The target was a cupin from Kocuria, with the sequence: MRHLNEIALQHLNEARHNGHGRSSERLLHQRVLRQTLVALKEGTVLAEHNAPYAGSLQILHGRIRVTSGEDLVLEAGQLHVLPVERHSVEALEDAVLLLTAVTGIEDAAE

The starting antibody Fv, numbered sequentially along each chain, was: VH: QVQLVQSGAEVKKPGASVKVSCKAFGYTFTYYDMHWVRQAPGQGLEWVGWISPYSDRTNYAQKFQGRVTMTRDTSISTAYMELSRLRSDDTAVYYCAREMKGYSGLNIWGQGTMVTVSS VL: DIQMTQSPSSVSASVGDRVTIACRASESVDDYLNWYQQRPGKAPQLLIYADDDLASGVPSRFSGSGSGTDFTLTINSLQPEDFATYYCQQSFSFKLTFGGGTKLEIK

A model of the two together, with the target as the first chain:
Amino acid sequence: MRHLNEIALQHLNEARHNGHGRSSERLLHQRVLRQTLVALKEGTVLAEHNAPYAGSLQILHGRIRVTSGEDLVLEAGQLHVLPVERHSVEALEDAVLLLTAVTGIEDAAE
Amino acid sequence: QVQLVQSGAEVKKPGASVKVSCKAFGYTFTYYDMHWVRQAPGQGLEWVGWISPYSDRTNYAQKFQGRVTMTRDTSISTAYMELSRLRSDDTAVYYCAREMKGYSGLNIWGQGTMVTVSS
Amino acid sequence: DIQMTQSPSSVSASVGDRVTIACRASESVDDYLNWYQQRPGKAPQLLIYADDDLASGVPSRFSGSGSGTDFTLTINSLQPEDFATYYCQQSFSFKLTFGGGTKLEIK
Repeated sequence: MRHLNEIALQHLNEARHNGHGRSSERLLHQRVLRQTLVALKEGTVLAEHNAPYAGSLQILHGRIRVTSGEDLVLEAGQLHVLPVERHSVEALEDAVLLLTAVTGIEDAAE
Repeated sequence: QVQLVQSGAEVKKPGASVKVSCKAFGYTFTYYDMHWVRQAPGQGLEWVGWISPYSDRTNYAQKFQGRVTMTRDTSISTAYMELSRLRSDDTAVYYCAREMKGYSGLNIWGQGTMVTVSS
Repeated sequence: DIQMTQSPSSVSASVGDRVTIACRASESVDDYLNWYQQRPGKAPQLLIYADDDLASGVPSRFSGSGSGTDFTLTINSLQPEDFATYYCQQSFSFKLTFGGGTKLEIK
């Protein structure tokens, strides 16, 4: 059993003190399902990533901006579907998010 | 069958331009990002750039900035890479490659297009 | 840019051997690390994506492991068709970068 609030605090402390402003950990990897916890120091930008086949973004702490054509601001307690196109994430304050993604289905279908 | 088919080999003189095409089959072209990667004879793989299949957005490796243009024609599921002001060290095999969704690798590669630049 | 350092640059091995190839990233790429096989005169082919997931059609003798900055490709019980060049590549950054390659040669 993993305690998300404790893991979040650990990674946020790491993000505050490393040279990149980011700390993350893959918490679950079950076949095509993945969950990754990402901590970002205020002002840290994750450059554009391609979207998973399906996914959601849940904010555990702080506020972020997601950009993929238009801006969307998410804050702690919010859950949103990930955009289908390449998107970037900016921490508007110290933030922790949980990324849930479905990946690798191309290998099964093709 | 999912595949990428590239245009044929090209022989060019220094200072010319080359345009390589990459036609996609068996999948929805606009759903997947496209990358271009080159390999000089006897050398490793070198990323050239990326084009969004959704929009006009591109991103190029700095060494190619100003000399490379990547375009697409979604009506025929085809991506293009044009490299100008060619010089002998641009001699390489140029690949298009489709990126998997979700932070994953390049799972479909074209067969490669040899571009030879010789005086 | 995220730099990928691959070692060794070449390795000689016999059919049936177990081989490991290392890849190091200059900063954490989480599990966004992919491995490719390239036979002479052919396009690269994806072997492993997302650190440890086998691509379709790849034999189970191939495995990936590691996380963050240090990654390993393992080939158990080498077969004649495994003699090729292997590349690691990070997809954490949108500006993809590749390792320098490891040439696996028959002893």

Every structure and binding outcome described here was predicted by computation rather than measured.

The first variant carried VH M100I, in CDR-H3, and its predicted binding was on par with that of the starting design. VH Met100 had rested against target Glu106 and formed a backbone hydrogen bond to target Asn50. The shorter, β-branched isoleucine only grazed these residues and their neighbors, while elsewhere VL Phe94 settled against target Ala47. The methionine contacts were apparently either dispensable or offset, and the starting design remained the current lead.

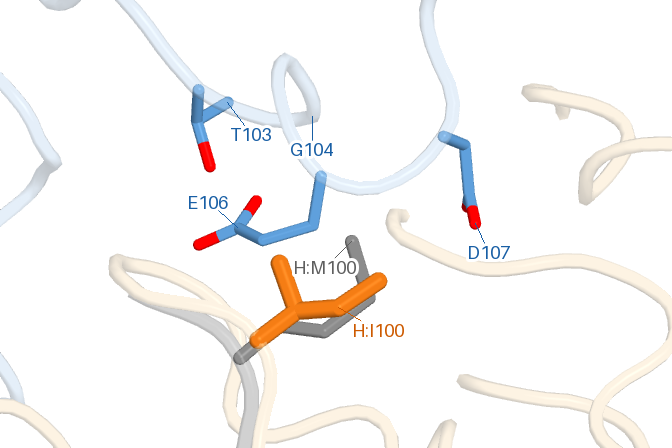
VH M100I is shown with the old side chain in gray, the new one in orange, and target Thr103, Gly104, Glu106 and Asp107 in blue. Each close-up shows one of several predicted models, with close polar atoms joined by dashes; the text goes by what most predictions agree on, which may be fewer bonds.

After VH Y54K, in CDR-H2, the modeled interface was plausibly more stable. The tyrosine had lain against Glu85 of the target, and the lysine formed a salt bridge with the same residue. A flexible, positively charged side chain complements a carboxylate as a neutral ring cannot, which probably outweighed the loss of the backbone hydrogen bond from VH Met100 to target Asn50. This variant became the current lead.

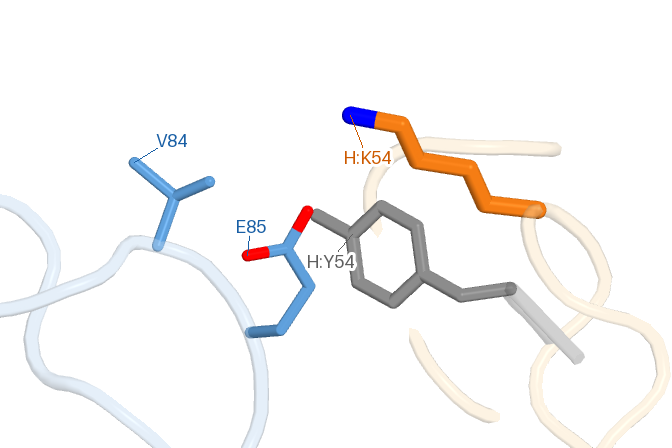
VH Y54K is shown beside target Val84 and Glu85.

For the binder carrying VH Y103W, in CDR-H3, association was predicted to be disfavored relative to the current lead. VH Tyr103 had fitted against target Arg34 and Thr103. Tryptophan lay instead against target His49 and Leu99, with a backbone hydrogen bond to target Asn50. Target Glu106 also lost its packing with VH Tyr32 and its hydrogen bond with the backbone of VH Lys101. The larger indole seemingly could not occupy the tyrosine's place and disturbed its surroundings in finding another. Tyrosine was retained.

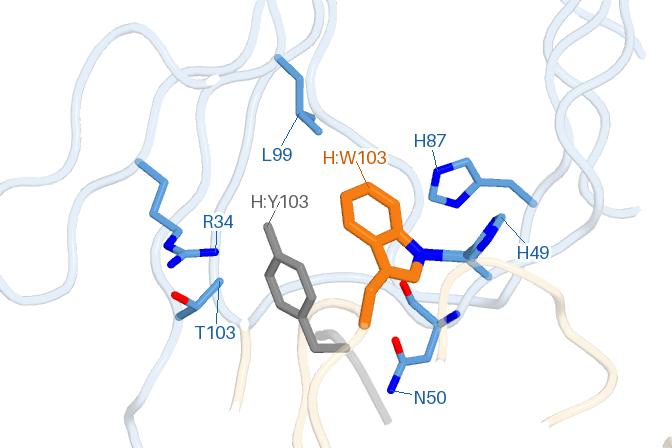
VH Y103W is shown among target Arg34, His49, Asn50, His87, Leu99 and Thr103.

When VL D30R was modeled in CDR-L1, the complex was strongly destabilized. The aspartate had formed a salt bridge with target Arg22 and a hydrogen bond with target Ser24, whereas the arginine found no lasting partner. Backbone hydrogen bonds from VH Gly102 to target Asn50 and from VL Phe92 to target His49 disappeared as well. Reversing the charge beside a target arginine most likely turned attraction into repulsion, with effects that reached other loops. The substitution was set aside.

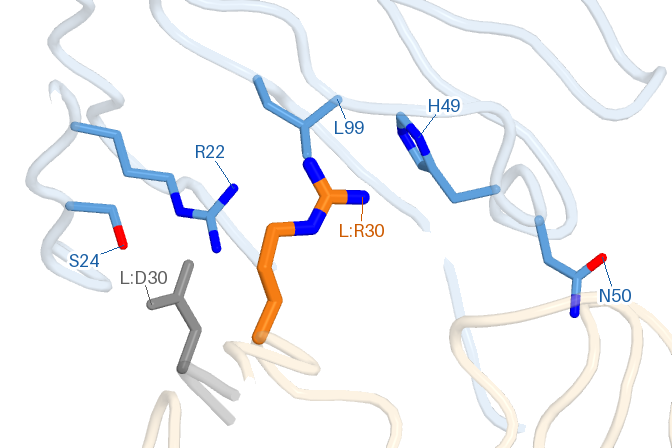
VL D30R is shown with target Arg22, Ser24, His49, Asn50 and Leu99.

The binder was next changed by VH K101F, in CDR-H3, and what followed was a severe impairment of predicted binding. The lysine had lain along target Pro52 and Tyr53, with its backbone hydrogen-bonded to target Glu106. The model gave no reliable placement for the phenylalanine variant, so the loss could not be traced to particular contacts. The current lead kept its lysine.

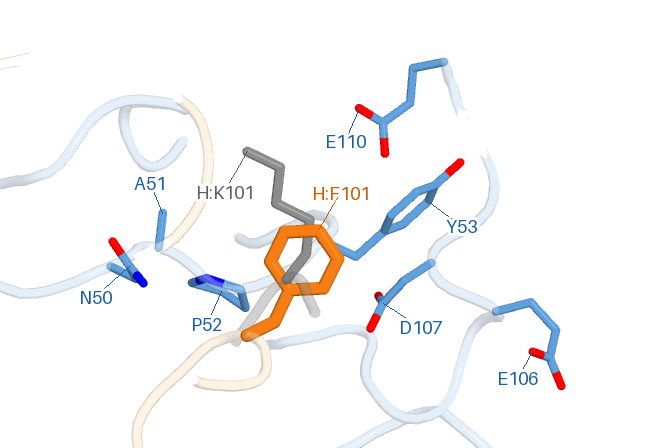
VH K101F is shown with target residues including Pro52, Tyr53, Glu106 and Asp107.

Were the binder to take on VH Y32H, in CDR-H1, the expected result would be essentially no change in binding. Histidine leaned on target Glu106 just as tyrosine had, suggesting that either ring could supply this contact. A salt bridge appeared between VH Arg98 and target Asp107 but brought no evident net benefit, and the substitution was not carried forward.

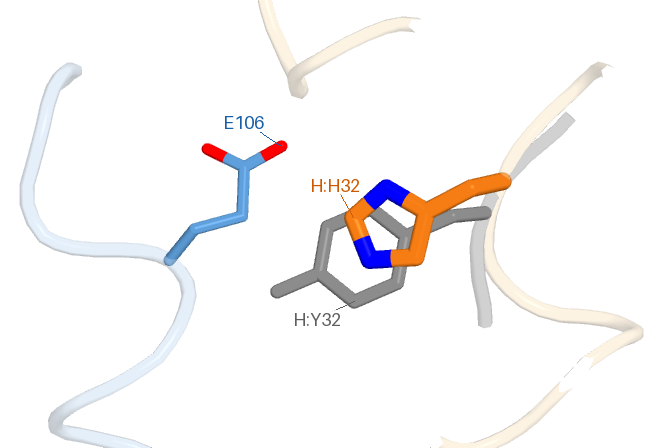
VH Y32H is shown next to target Glu106.

With VL F94G, in CDR-L3, predicted binding was better than that of the current lead. The phenylalanine had made only glancing contact with target Glu48 and Arg86, and glycine was similarly marginal beside target Ala47 and Glu48. The contacts therefore did not explain the gain. Removing a bulky, poorly engaged ring may have relieved crowding, or glycine may have allowed the loop a more favorable backbone conformation. The substitution joined VH Y54K in the current lead.

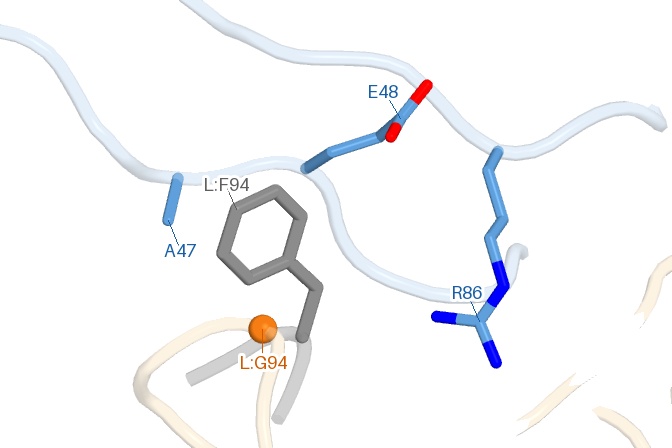
VL F94G is shown near target Ala47, Glu48 and Arg86.

After VL A50D, in CDR-L2, the interface was predicted to be far less stable. The alanine had hydrogen-bonded to target Arg34 through its backbone, and the aspartate formed a salt bridge with that arginine. However, VH Tyr103 lost its packing against target Arg34 and Thr103, along with its backbone hydrogen bond to target Asn50. Its new hydrogen bond to target His49 did not compensate, nor did new packing of VH Met100 against target Gly104 and Glu106. The added carboxylate may have competed with the tyrosine for the arginine, so that a locally attractive ion pair cost more than it returned. Alanine stayed.

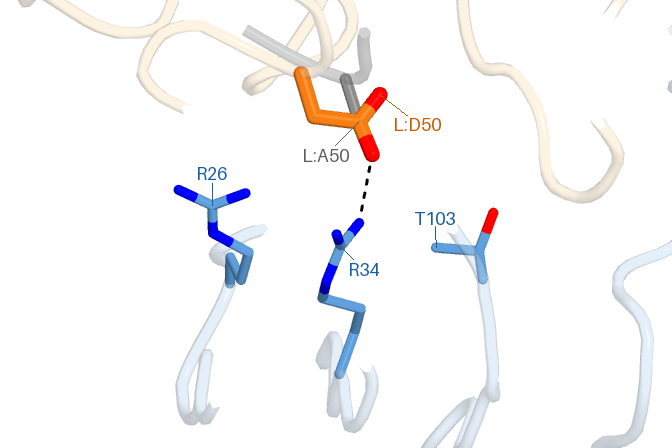
VL A50D is shown with target Arg26, Arg34 and Thr103.

For the binder carrying VL Y32W, in CDR-L1, the computed association was favored over that of the current lead. Both aromatic side chains packed against target His49, so the gain involved no new partner. The broader face of the indole may simply have covered the imidazole more effectively. Tryptophan was adopted into the current lead.

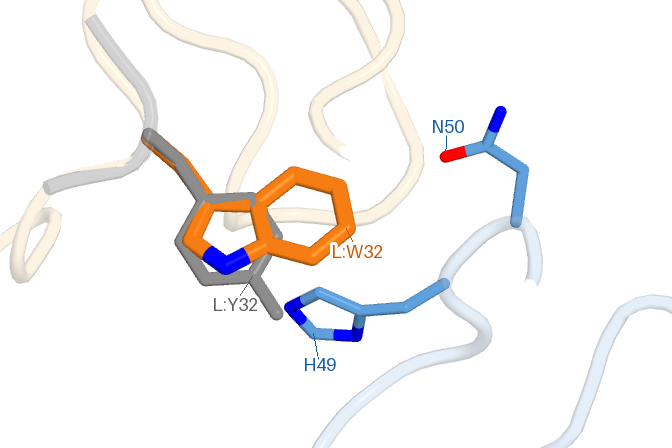
VL Y32W is shown beside target His49 and Asn50.

When VH R98K was modeled at the base of CDR-H3, the stability of the complex was essentially unaffected. Neither arginine nor lysine held a persistent contact with the target in this background, and the exchange preserved the positive charge. Elsewhere, VL Glu27 packed against and hydrogen-bonded to target His20, and the backbone of VL Ala50 bonded to target Arg34, without discernible advantage. The current lead was unchanged.

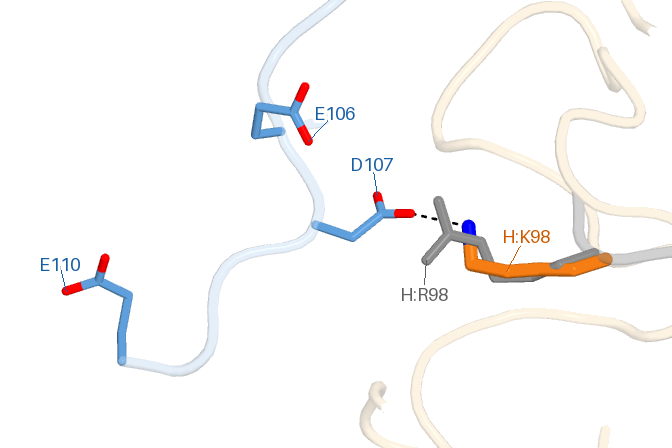
VH R98K is shown with target Glu106, Asp107 and Glu110.

The binder was then changed by VH S52I, in CDR-H2, and the predicted consequence was enhanced binding. Serine had made no sustained contact, whereas isoleucine reached target Arg86. An arginine offers methylene groups and a flat guanidinium face for packing, and the larger nonpolar side chain probably took advantage of this surface. Target Arg34 also gained a salt bridge with VL Asp52 and a hydrogen bond with the backbone of VL Ala50, which may have contributed. This variant became the current lead.

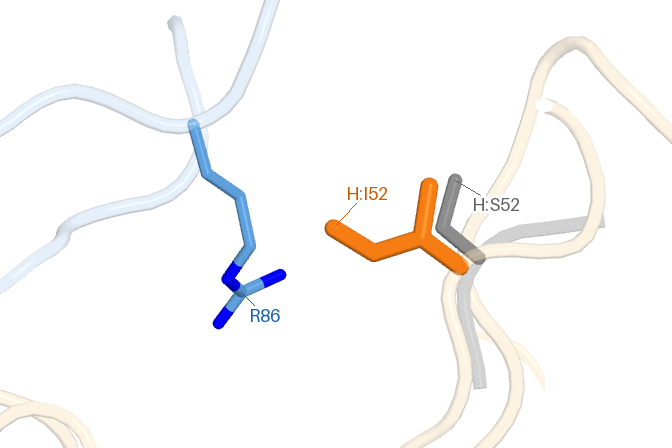
VH S52I is shown next to target Arg86.

Were the binder to take on VL W32Y, restoring the original CDR-L1 residue, the predicted result would be weaker binding. Tryptophan had rested on target His49, but the restored tyrosine only brushed target Leu99. Together with the forward substitution, this supported a preference for the larger ring in both backgrounds. Tryptophan was kept.

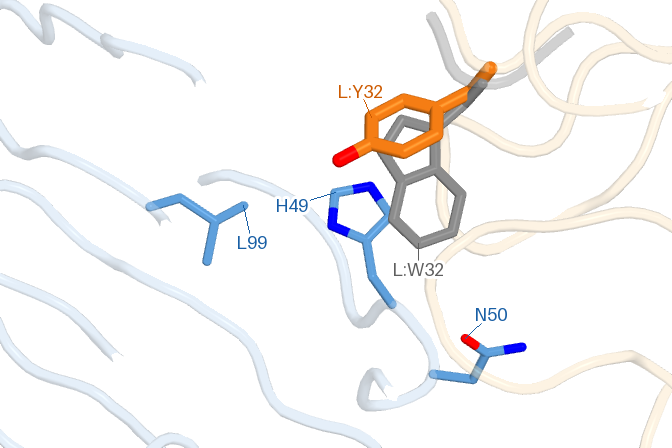
VL W32Y is shown with target His49, Asn50 and Leu99.

With VL G94Y, in CDR-L3, predicted binding was worse than that of the current lead. Glycine had scarcely reached target Ala47 and Glu48, while tyrosine packed against that alanine, so more contact did not mean a better design. Both phenylalanine and tyrosine had now fared worse than glycine here, consistent with a need for little bulk or for backbone freedom. Glycine remained.

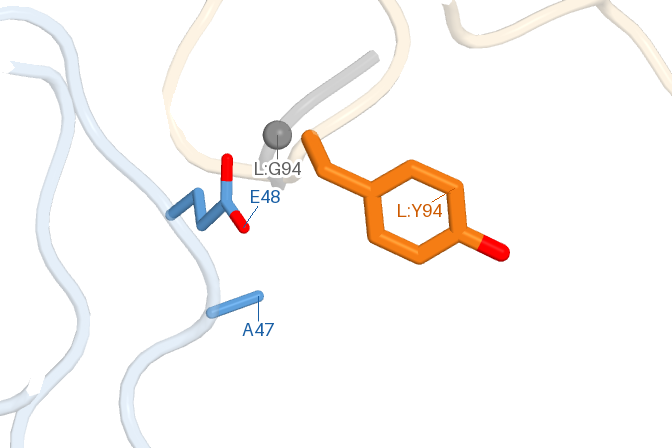
VL G94Y is shown near target Ala47 and Glu48.

After VH K101F was introduced again, now into the updated lead, the modeled interface was plausibly as stable as before. Phenylalanine preserved the lysine's packing against target Pro52 and Tyr53, extended it to target Glu106 and Asp107, and made a backbone hydrogen bond to that glutamate. VH Tyr32 also bonded to the backbone of target Asp107. Since the earlier, much poorer result, the binder had acquired VH S52I and VL Y32W/F94G. Tolerance of the ring may have depended on this background, although no single substitution could be credited and the earlier structure was uncertain. With no advantage predicted, lysine was retained.

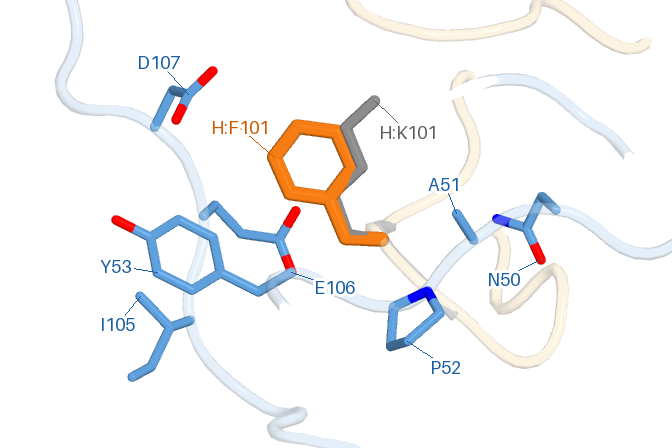
VH K101F is shown with target residues including Pro52, Tyr53, Ile105, Glu106 and Asp107.

For the binder carrying VH Y103L, in CDR-H3, association was predicted to be strongly disfavored relative to the current lead. Leucine kept the contact with target Thr103 but lacked the tyrosine's packing against target Arg34 and its backbone hydrogen bond to target Asn50. The neighboring VH Ser104 lost its hydrogen bonding to that asparagine, and VL Ala50 its backbone bond to the arginine. Since tryptophan had also been unfavorable, the site appeared to require a flat ring of about tyrosine's size rather than hydrophobic bulk alone. The substitution was not adopted.

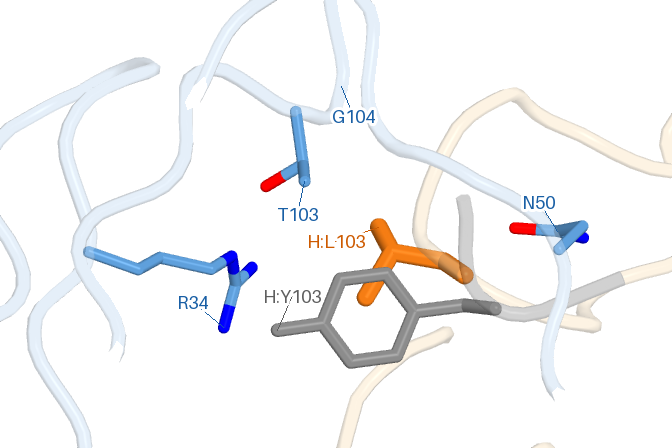
VH Y103L is shown among target Arg34, Asn50, Thr103 and Gly104.

The best design of the series combined VH S52I/Y54K with VL Y32W/F94G. It was predicted to bind far better than the starting design, and its interface was modeled with confidence. Its sequence was: VH: QVQLVQSGAEVKKPGASVKVSCKAFGYTFTYYDMHWVRQAPGQGLEWVGWIIPKSDRTNYAQKFQGRVTMTRDTSISTAYMELSRLRSDDTAVYYCAREMKGYSGLNIWGQGTMVTVSS VL: DIQMTQSPSSVSASVGDRVTIACRASESVDDWLNWYQQRPGKAPQLLIYADDDLASGVPSRFSGSGSGTDFTLTINSLQPEDFATYYCQQSFSGKLTFGGGTKLEIK

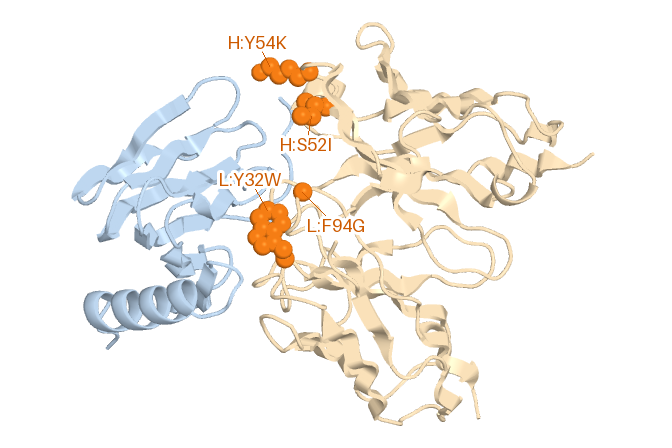
The whole final complex is shown with the target in pale blue, the binder in pale orange, and the side chains that differ from the start as orange spheres.

Taken together, the predictions favored a binder whose CDR-H3 followed the target segment from Asn50 to Tyr53. VH Glu99 and Ser104, aided by the loop backbone, hydrogen-bonded to target Asn50, and VH Gly102 paired with the backbone of target Ala51. Tyrosine was preferred at VH 103, against target Arg34 and Thr103. Lysine was the more dependable residue at VH 101, against target Pro52 and Tyr53.

Around this core, the models favored carboxylates facing the target's arginines: VL Asp30 for Arg22, VL Asp52 for Arg26, VL Asp31, Asp52 and Asp53 for Arg34, and VH Asp33 and Glu99 for Arg86. Of these, only VL Asp30 was tested by substitution. Nonpolar surfaces complemented the charges, with VH Trp50 and Ile52 against target Arg86, and VL Trp32 and Phe92 against target His49. Glycine was preferred at VL 94, and lysine at VH 54, although its salt bridge to target Glu85 was not among the final model's contacts.

The predictions argued against a positive charge at VL 30, an aromatic ring at VL 94, and a larger ring or an aliphatic side chain at VH 103. They also disfavored a further acid at VL 50, where a new salt bridge came at the expense of the packing of VH Tyr103 against the target.